# Replacements in a minibinder against a Bacteroidales Ig-like domain

The binder covered an exposed strand near the C-terminus of a bacterial Ig-like domain-containing protein from Bacteroidales, together with an adjoining hydrophobic patch fringed by charged side chains.

Target sequence: MLETYINSLDIRMELEDSIFSMYPDTLHMNIINNSDYKLLTGSRYSMKYFESGIWKSISQLENTIWADVEIPVDPQSSRGSDAILFIRNLKPGRYRIEKEFSIVIPTIKRSPNNIRITLSDEFILK

Starting binder, 84 residues: SREMKIILDTDYTAEEQIIQIDFAINVLSNPSAPEEIRAKDFDGIEKTVTKEEMIQILKDLKAMVILGGAIKADKPMEVTMPLK

Predicted starting complex, target first:
Amino acid sequence: MLETYINSLDIRMELEDSIFSMYPDTLHMNIINNSDYKLLTGSRYSMKYFESGIWKSISQLENTIWADVEIPVDPQSSRGSDAILFIRNLKPGRYRIEKEFSIVIPTIKRSPNNIRITLSDEFILK
Amino acid sequence: SREMKIILDTDYTAEEQIIQIDFAINVLSNPSAPEEIRAKDFDGIEKTVTKEEMIQILKDLKAMVILGGAIKADKPMEVTMPLK
Repeated sequence: MLETYINSLDIRMELEDSIFSMYPDTLHMNIINNSDYKLLTGSRYSMKYFESGIWKSISQLENTIWADVEIPVDPQSSRGSDAILFIRNLKPGRYRIEKEFSIVIPTIKRSPNNIRITLSDEFILK
Repeated sequence: SREMKIILDTDYTAEEQIIQIDFAINVLSNPSAPEEIRAKDFDGIEKTVTKEEMIQILKDLKAMVILGGAIKADKPMEVTMPLK
């Protein structure tokens, strides 16, 4: 049987730990890029808290000044990404951390008009 | 759970939008793509559809862009996939 040539699009962000019994200083994440695309991201992340069936944005992060850095994740690679938690007084519950990435498409000439995606993972704070 | 959200932006040319749409179709056409997709349309209305329905929605959108030029809206369209 002739195998089709399939470019993997296995792109995801994973937390190293998903359950915390103590208030963590840092969330350690891995960006998995099992694709032929280069990814770009920055230091910015956002977080949401699950309450009453709704994901609510954590407003402390909306006013944060983020360093203007460009962090590449090469094709067919993975990269560690640490999120330093500036947030104070997180209550027990279910959280989601989110980061925006650009997928670099060689035929798109305008920066930063690469394809935009958001990758996210969840954690529990007890 | 882990998720990927693809953002179909409105600050792009028609050619760029076609590339975004084709990327999304390609992702959803992968055998590992989940069967259940959350979609937010350009009016912000969310619904859950099958990946096959989402692919058809995207093909229709692509045809609209080819025929009518770039989509202009206040909000992007979003395609959200739960990941393994």

The binder's first strand paired with the target's through backbone hydrogen bonds from Glu3, Lys5 and Ile7, while its first helix laid Ile19, Phe23 and Val27 on the hydrophobic patch. Residues belong to the binder unless labelled as the target's.

All structures were predicted, and each outcome came from comparing computed interfaces, with nothing measured. Every variant was built on the best design so far, called the reference.

## K5Q/F23I

Compared with the starting design, K5Q/F23I produced far looser predicted binding. Phe23 had rested against target Tyr37, Ile103 and Ile115. Isoleucine kept only the last, reaching target Ile6 and Ile105 instead. Gln5 preserved the strand pairing and removed a positive charge near target Lys48. Losing the broad aromatic ring seemed the likelier cost, although the replacements were not separated.

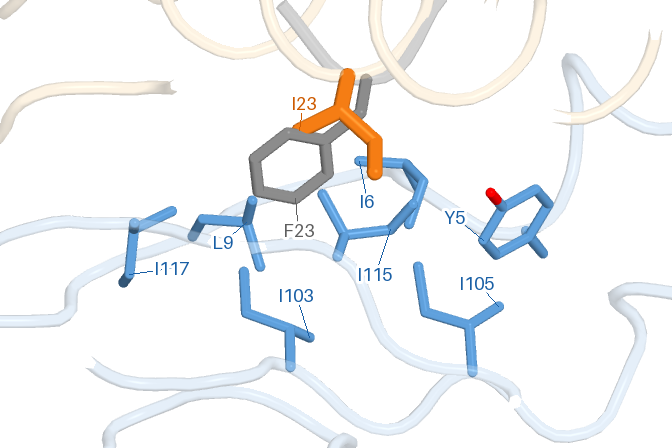
F23I, with the old side chain in gray, the new in orange and target residues, including Ile6, Ile103, Ile105 and Ile115, in blue. Here and below, any dashes link polar atoms that lie close in one sampled model; the text follows the consensus of the predictions, so the two can differ.

## R2P/K5E

Modelled binding after R2P/K5E was sharply reduced. Arg2 had formed salt bridges with target Glu14 and Asp121, whereas proline merely leaned on that aspartate. Glu5 kept the backbone bond to target Thr118. The lost bridges offered a plausible explanation, though the charge reversal at position 5 may have contributed.

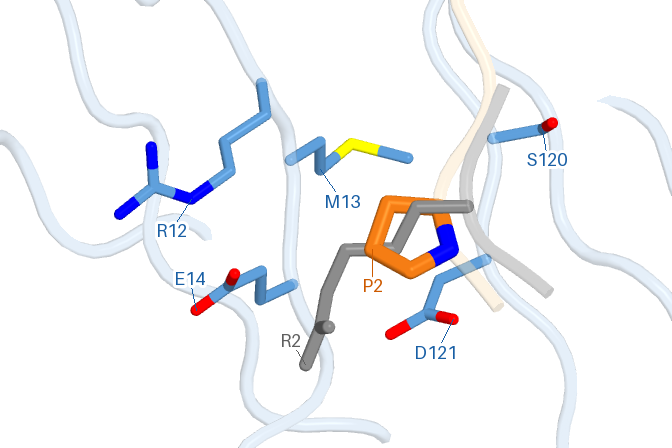
R2P beside target Arg12, Glu14 and Asp121.

## V27I

V27I made predicted binding essentially no different. Both side chains lay against target Leu9, so the extra carbon found no new partner. The starting design remained the reference.

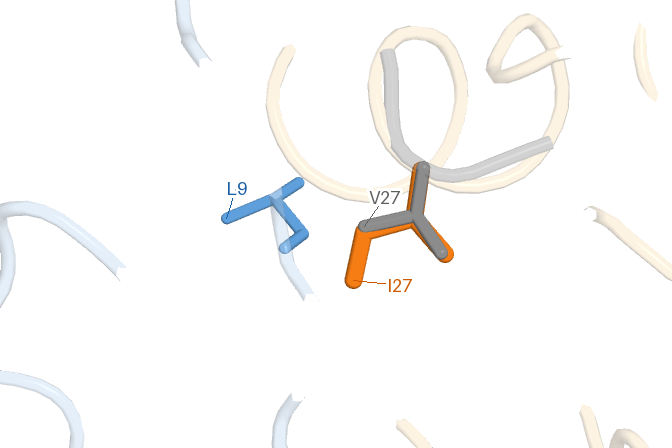
V27I and target Leu9.

## S1V

For the S1V variant, the computed strength of binding persisted. Residue 1 bonded to target Glu122 through its backbone, which valine could offer just as serine had. The replacement was not kept.

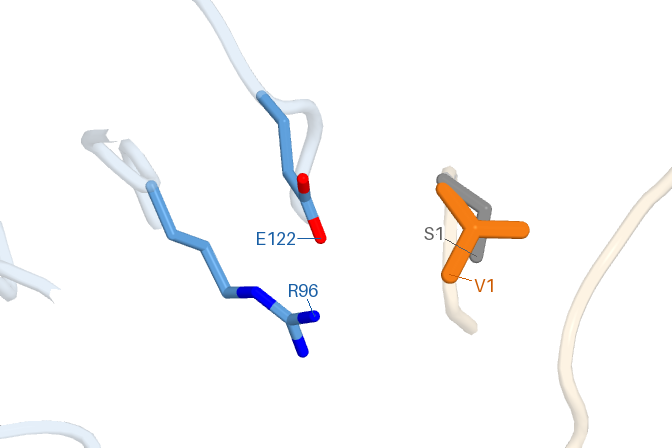
S1V with target Arg96 and Glu122.

## M4L/Y12K

Modelled with the target, M4L/Y12K appeared a much weaker binder. Met4 had nestled against target Ile11 and Leu119, but the branched leucine only grazed other residues. Tyr12 had contacted target Arg110 and bonded to the backbone of target Asn113 and Asn114, while lysine turned to target Ile108 and Ser111. The whole binder shifted, and either replacement could have been responsible.

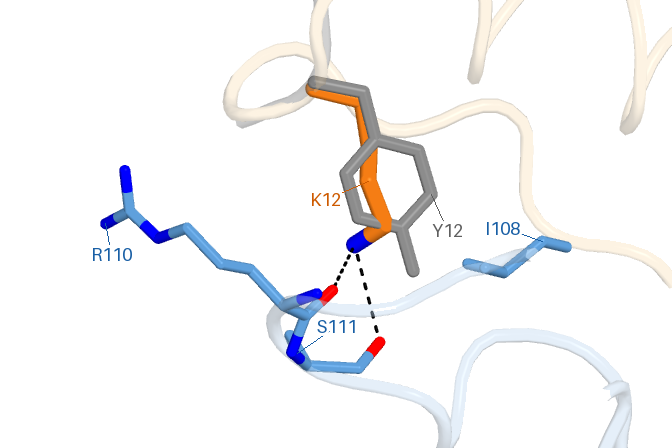
Y12K near target Ile108, Arg110 and Ser111, with the old binder laid onto the new pose.

## S29N/N30Q

The S29N/N30Q variant was expected to bind more tightly than the starting design, and became the reference. Asn30 had only brushed the target. Gln30 hydrogen-bonded to the backbone of target Asn7 and Leu9 and settled against target Ser8 and Leu9, while elsewhere binder Ile6 gained contact with target Ile117. Residue 29 had no steady contact before or after. The new hold on this target loop was a plausible cause, but the gain belonged to the pair.

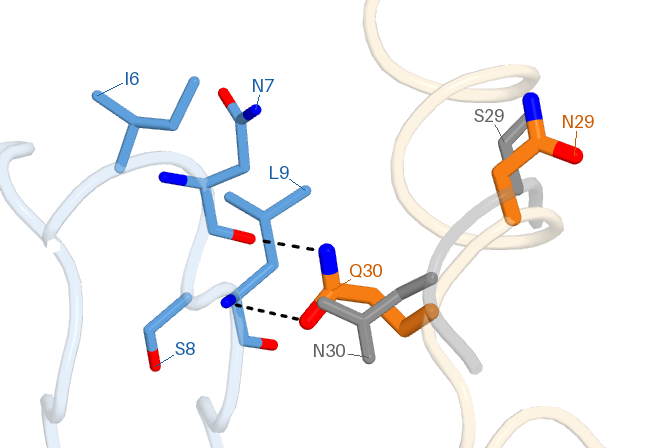
S29N/N30Q beside target Ile6, Asn7, Ser8 and Leu9.

## K5I

Against the new reference, K5I produced equivalent predicted binding and was not kept. Isoleucine retained the backbone bond to target Thr118, added packing there and removed the like charge near target Lys48. That repulsion was therefore probably a minor burden.

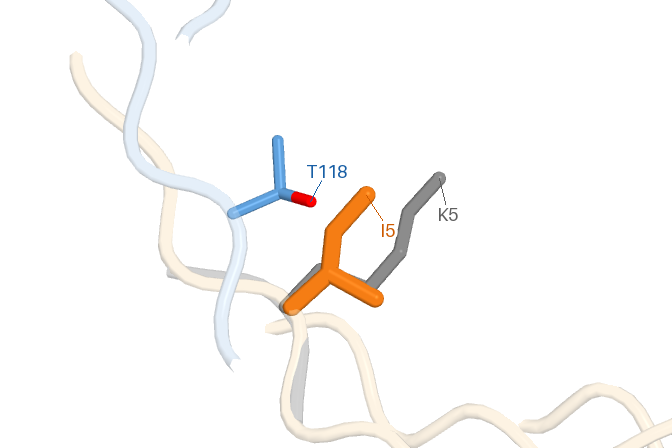
K5I and target Thr118.

## S1R/Q20L

After S1R/Q20L, computed binding was reduced. The Ser1 backbone had bonded to target Arg96 and Glu122. Arg1 put a positive charge beside that arginine and paired with target Ser120, while Glu3 moved to target Thr118. The strand had slipped by two residues, and Arg2 lost its bridge to target Glu14. Leu20 gained packing on target Ile108, Asn114 and Ile115, where glutamine had made little contact. The slip may have outweighed this, though neither replacement was isolated.

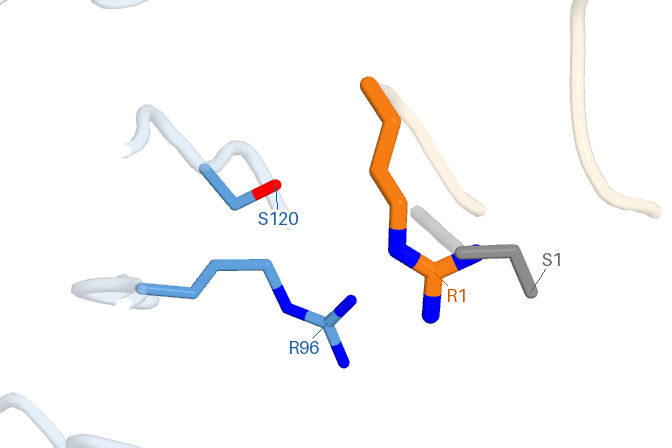
S1R near target Arg96 and Ser120, with the old binder superposed on the new pose.

## D9E

D9E made no real difference to modelled binding, and Asp9 stayed. Glutamate lost some packing against target Arg116 but preserved the salt bridge, suggesting that either acid could serve.

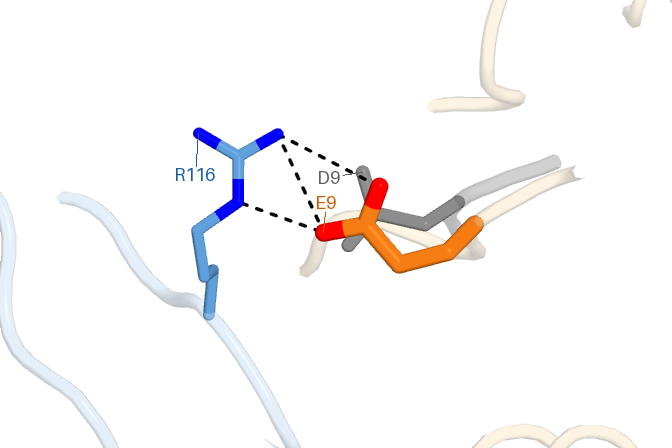
D9E and target Arg116.

## E3N

For E3N, the predicted strength of binding shrank. Asparagine kept the backbone pairing with target Ser120 but lost glutamate's salt bridge and packing with target Arg96. Ser1 also let go of that arginine. Since this replacement came alone, it argued that a long, acidic side chain contributed beyond the strand pairing.

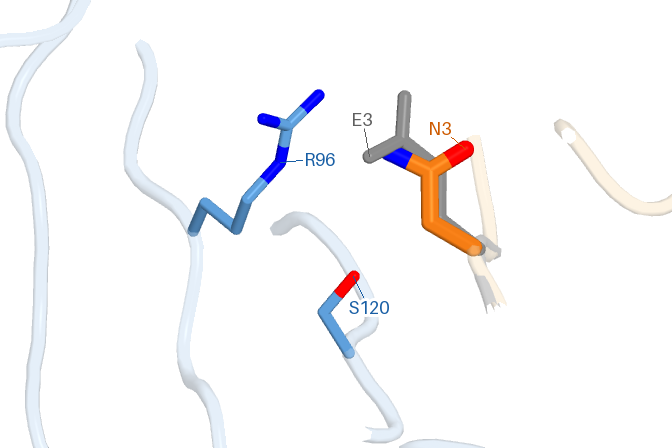
E3N with target Arg96 and Ser120.

## G68E

In the modelled complex, G68E seemed no different as a binder and was not adopted. Position 68 lay in the second helix, where neither glycine nor glutamate made steady contact with the target.

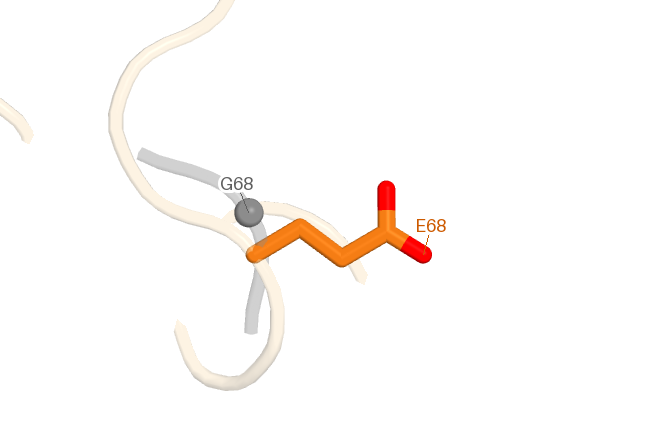
G68E, with no target residue close enough to draw.

## E3H/I6V

E3H/I6V was expected to bind less tightly than the reference. Like asparagine, histidine kept the backbone bond to target Ser120 and gave up the contacts with target Arg96. The shorter Val6 scarcely reached target Ile117, against which Ile6 had packed. The result agreed with a preference for Glu3, although the looser packing could also have counted.

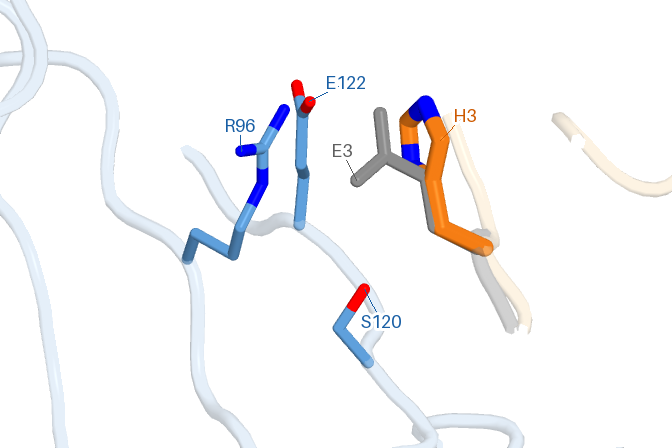
E3H with target Arg96, Ser120 and Glu122.

## E3K/I19R

Compared with the reference, E3K/I19R produced much looser computed binding. Lys3 lost the bridge to target Arg96 and paired with target Thr118 as the strand slipped again. Ile19 had lain against target Ile105 and Ile108, whereas arginine hydrogen-bonded to target Thr107. Reversing a complementary charge and putting a charge at a hydrophobic contact were both plausible costs.

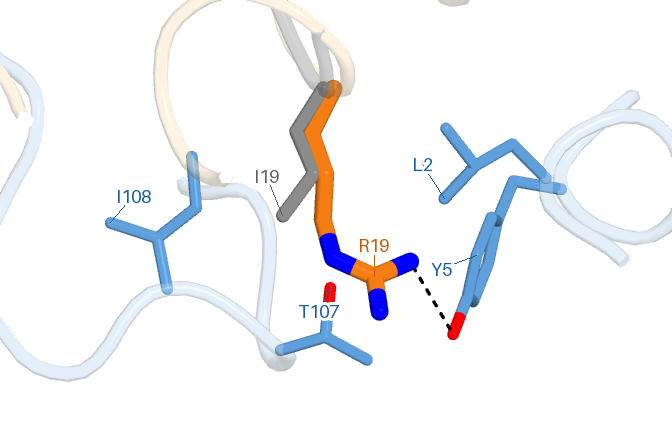
I19R near target Thr107 and Ile108, with the old binder laid onto the new pose.

## Q30S

Predicted binding after Q30S was about unchanged, and Gln30 stayed. Serine exchanged the bonds to target Asn7 and Leu9 for one to the backbone of target Ser8, and still touched target Leu9. Glu16 also gained a salt bridge to target Arg110. Glutamine's length was apparently dispensable when a smaller polar residue engaged the same loop.

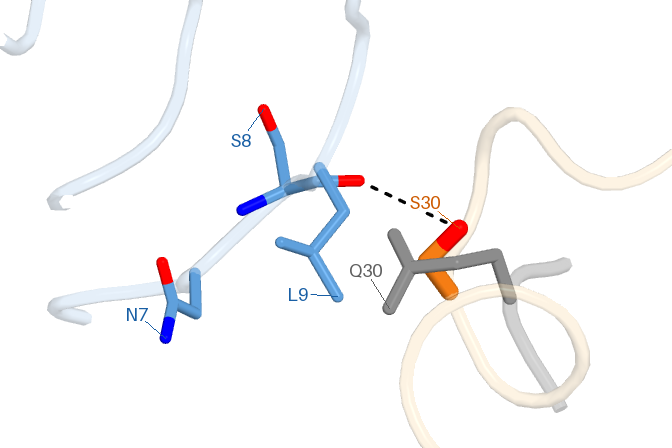
Q30S beside target Asn7, Ser8 and Leu9.

## I7Y

I7Y made predicted binding stronger, and this variant became the reference. Tyrosine retained isoleucine's backbone bond and packing with target Arg116, then added packing on target Ile117 and a hydrogen bond to target Thr118. A broad ring with a polar tip seemed well suited to this partly polar stretch of strand.

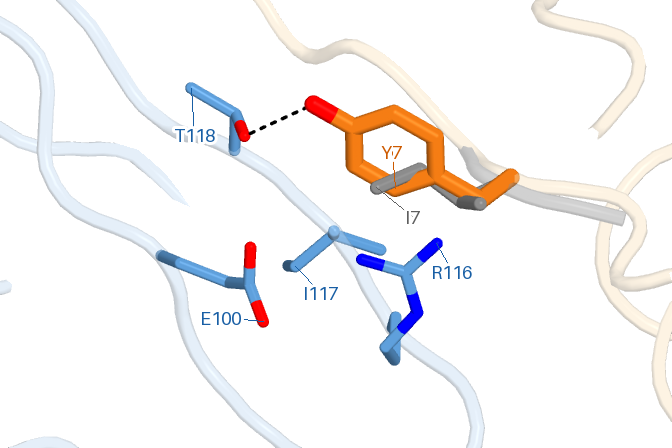
I7Y with target Glu100, Arg116, Ile117 and Thr118.

## M4Q/D9P

For M4Q/D9P, the computed strength of binding shrank drastically. The binder could not be placed reliably, so there were no new contacts to interpret. Glutamine may have been too polar for target Ile11 and Leu119, where Met4 had sat, and proline could not reproduce the salt bridge from Asp9 to target Arg116. Their separate effects remained unknown.

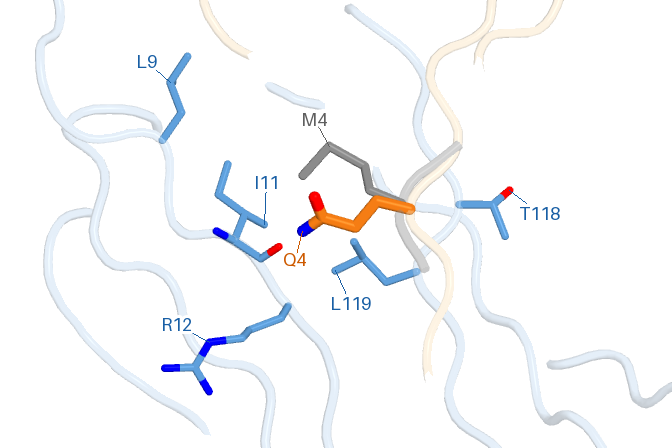
M4Q near target Ile11 and Leu119, with the variant laid onto the earlier design's pose.

## The design carrying I7Y/S29N/N30Q

The best design overall carried I7Y/S29N/N30Q. Its interface was modelled with confidence, and it was predicted to bind far better than the start.

Final sequence: SREMKIYLDTDYTAEEQIIQIDFAINVLNQPSAPEEIRAKDFDGIEKTVTKEEMIQILKDLKAMVILGGAIKADKPMEVTMPLK

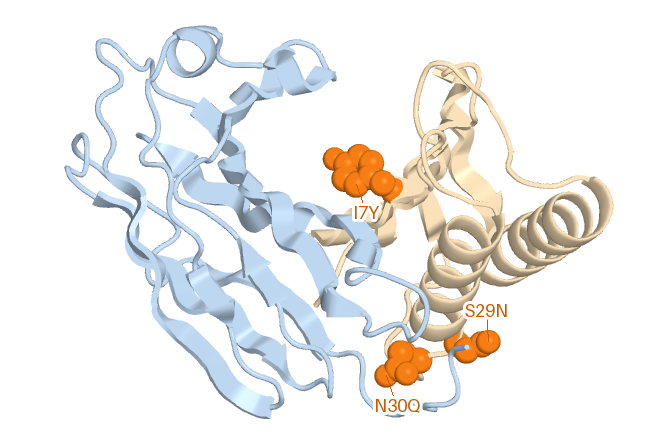
The whole final complex, with the target in pale blue, the binder in pale orange and the side chains of I7Y/S29N/N30Q as orange spheres.

## What this target wanted from a binder

The predictions favored a binder strand paired in register with target Arg116, Thr118 and Ser120. The clearest side-chain preferences were glutamate at position 3, facing target Arg96, and tyrosine at 7. A polar residue at 30 that bonded to the backbone of target Asn7 to Leu9 also appeared useful, with glutamine and serine performing alike.

Paired replacements suggested, less directly, keeping Arg2 for the target's acidic residues, Met4, Ile6, Ile19 and Phe23 for its hydrophobic surface, and Tyr12 for its backbone. Either acid served at 9, and the single replacements at 1, 5, 27 and 68 changed little. The predictions disfavored variants that broke salt bridges, put polar or charged groups at hydrophobic contacts, or let the strand slide out of register.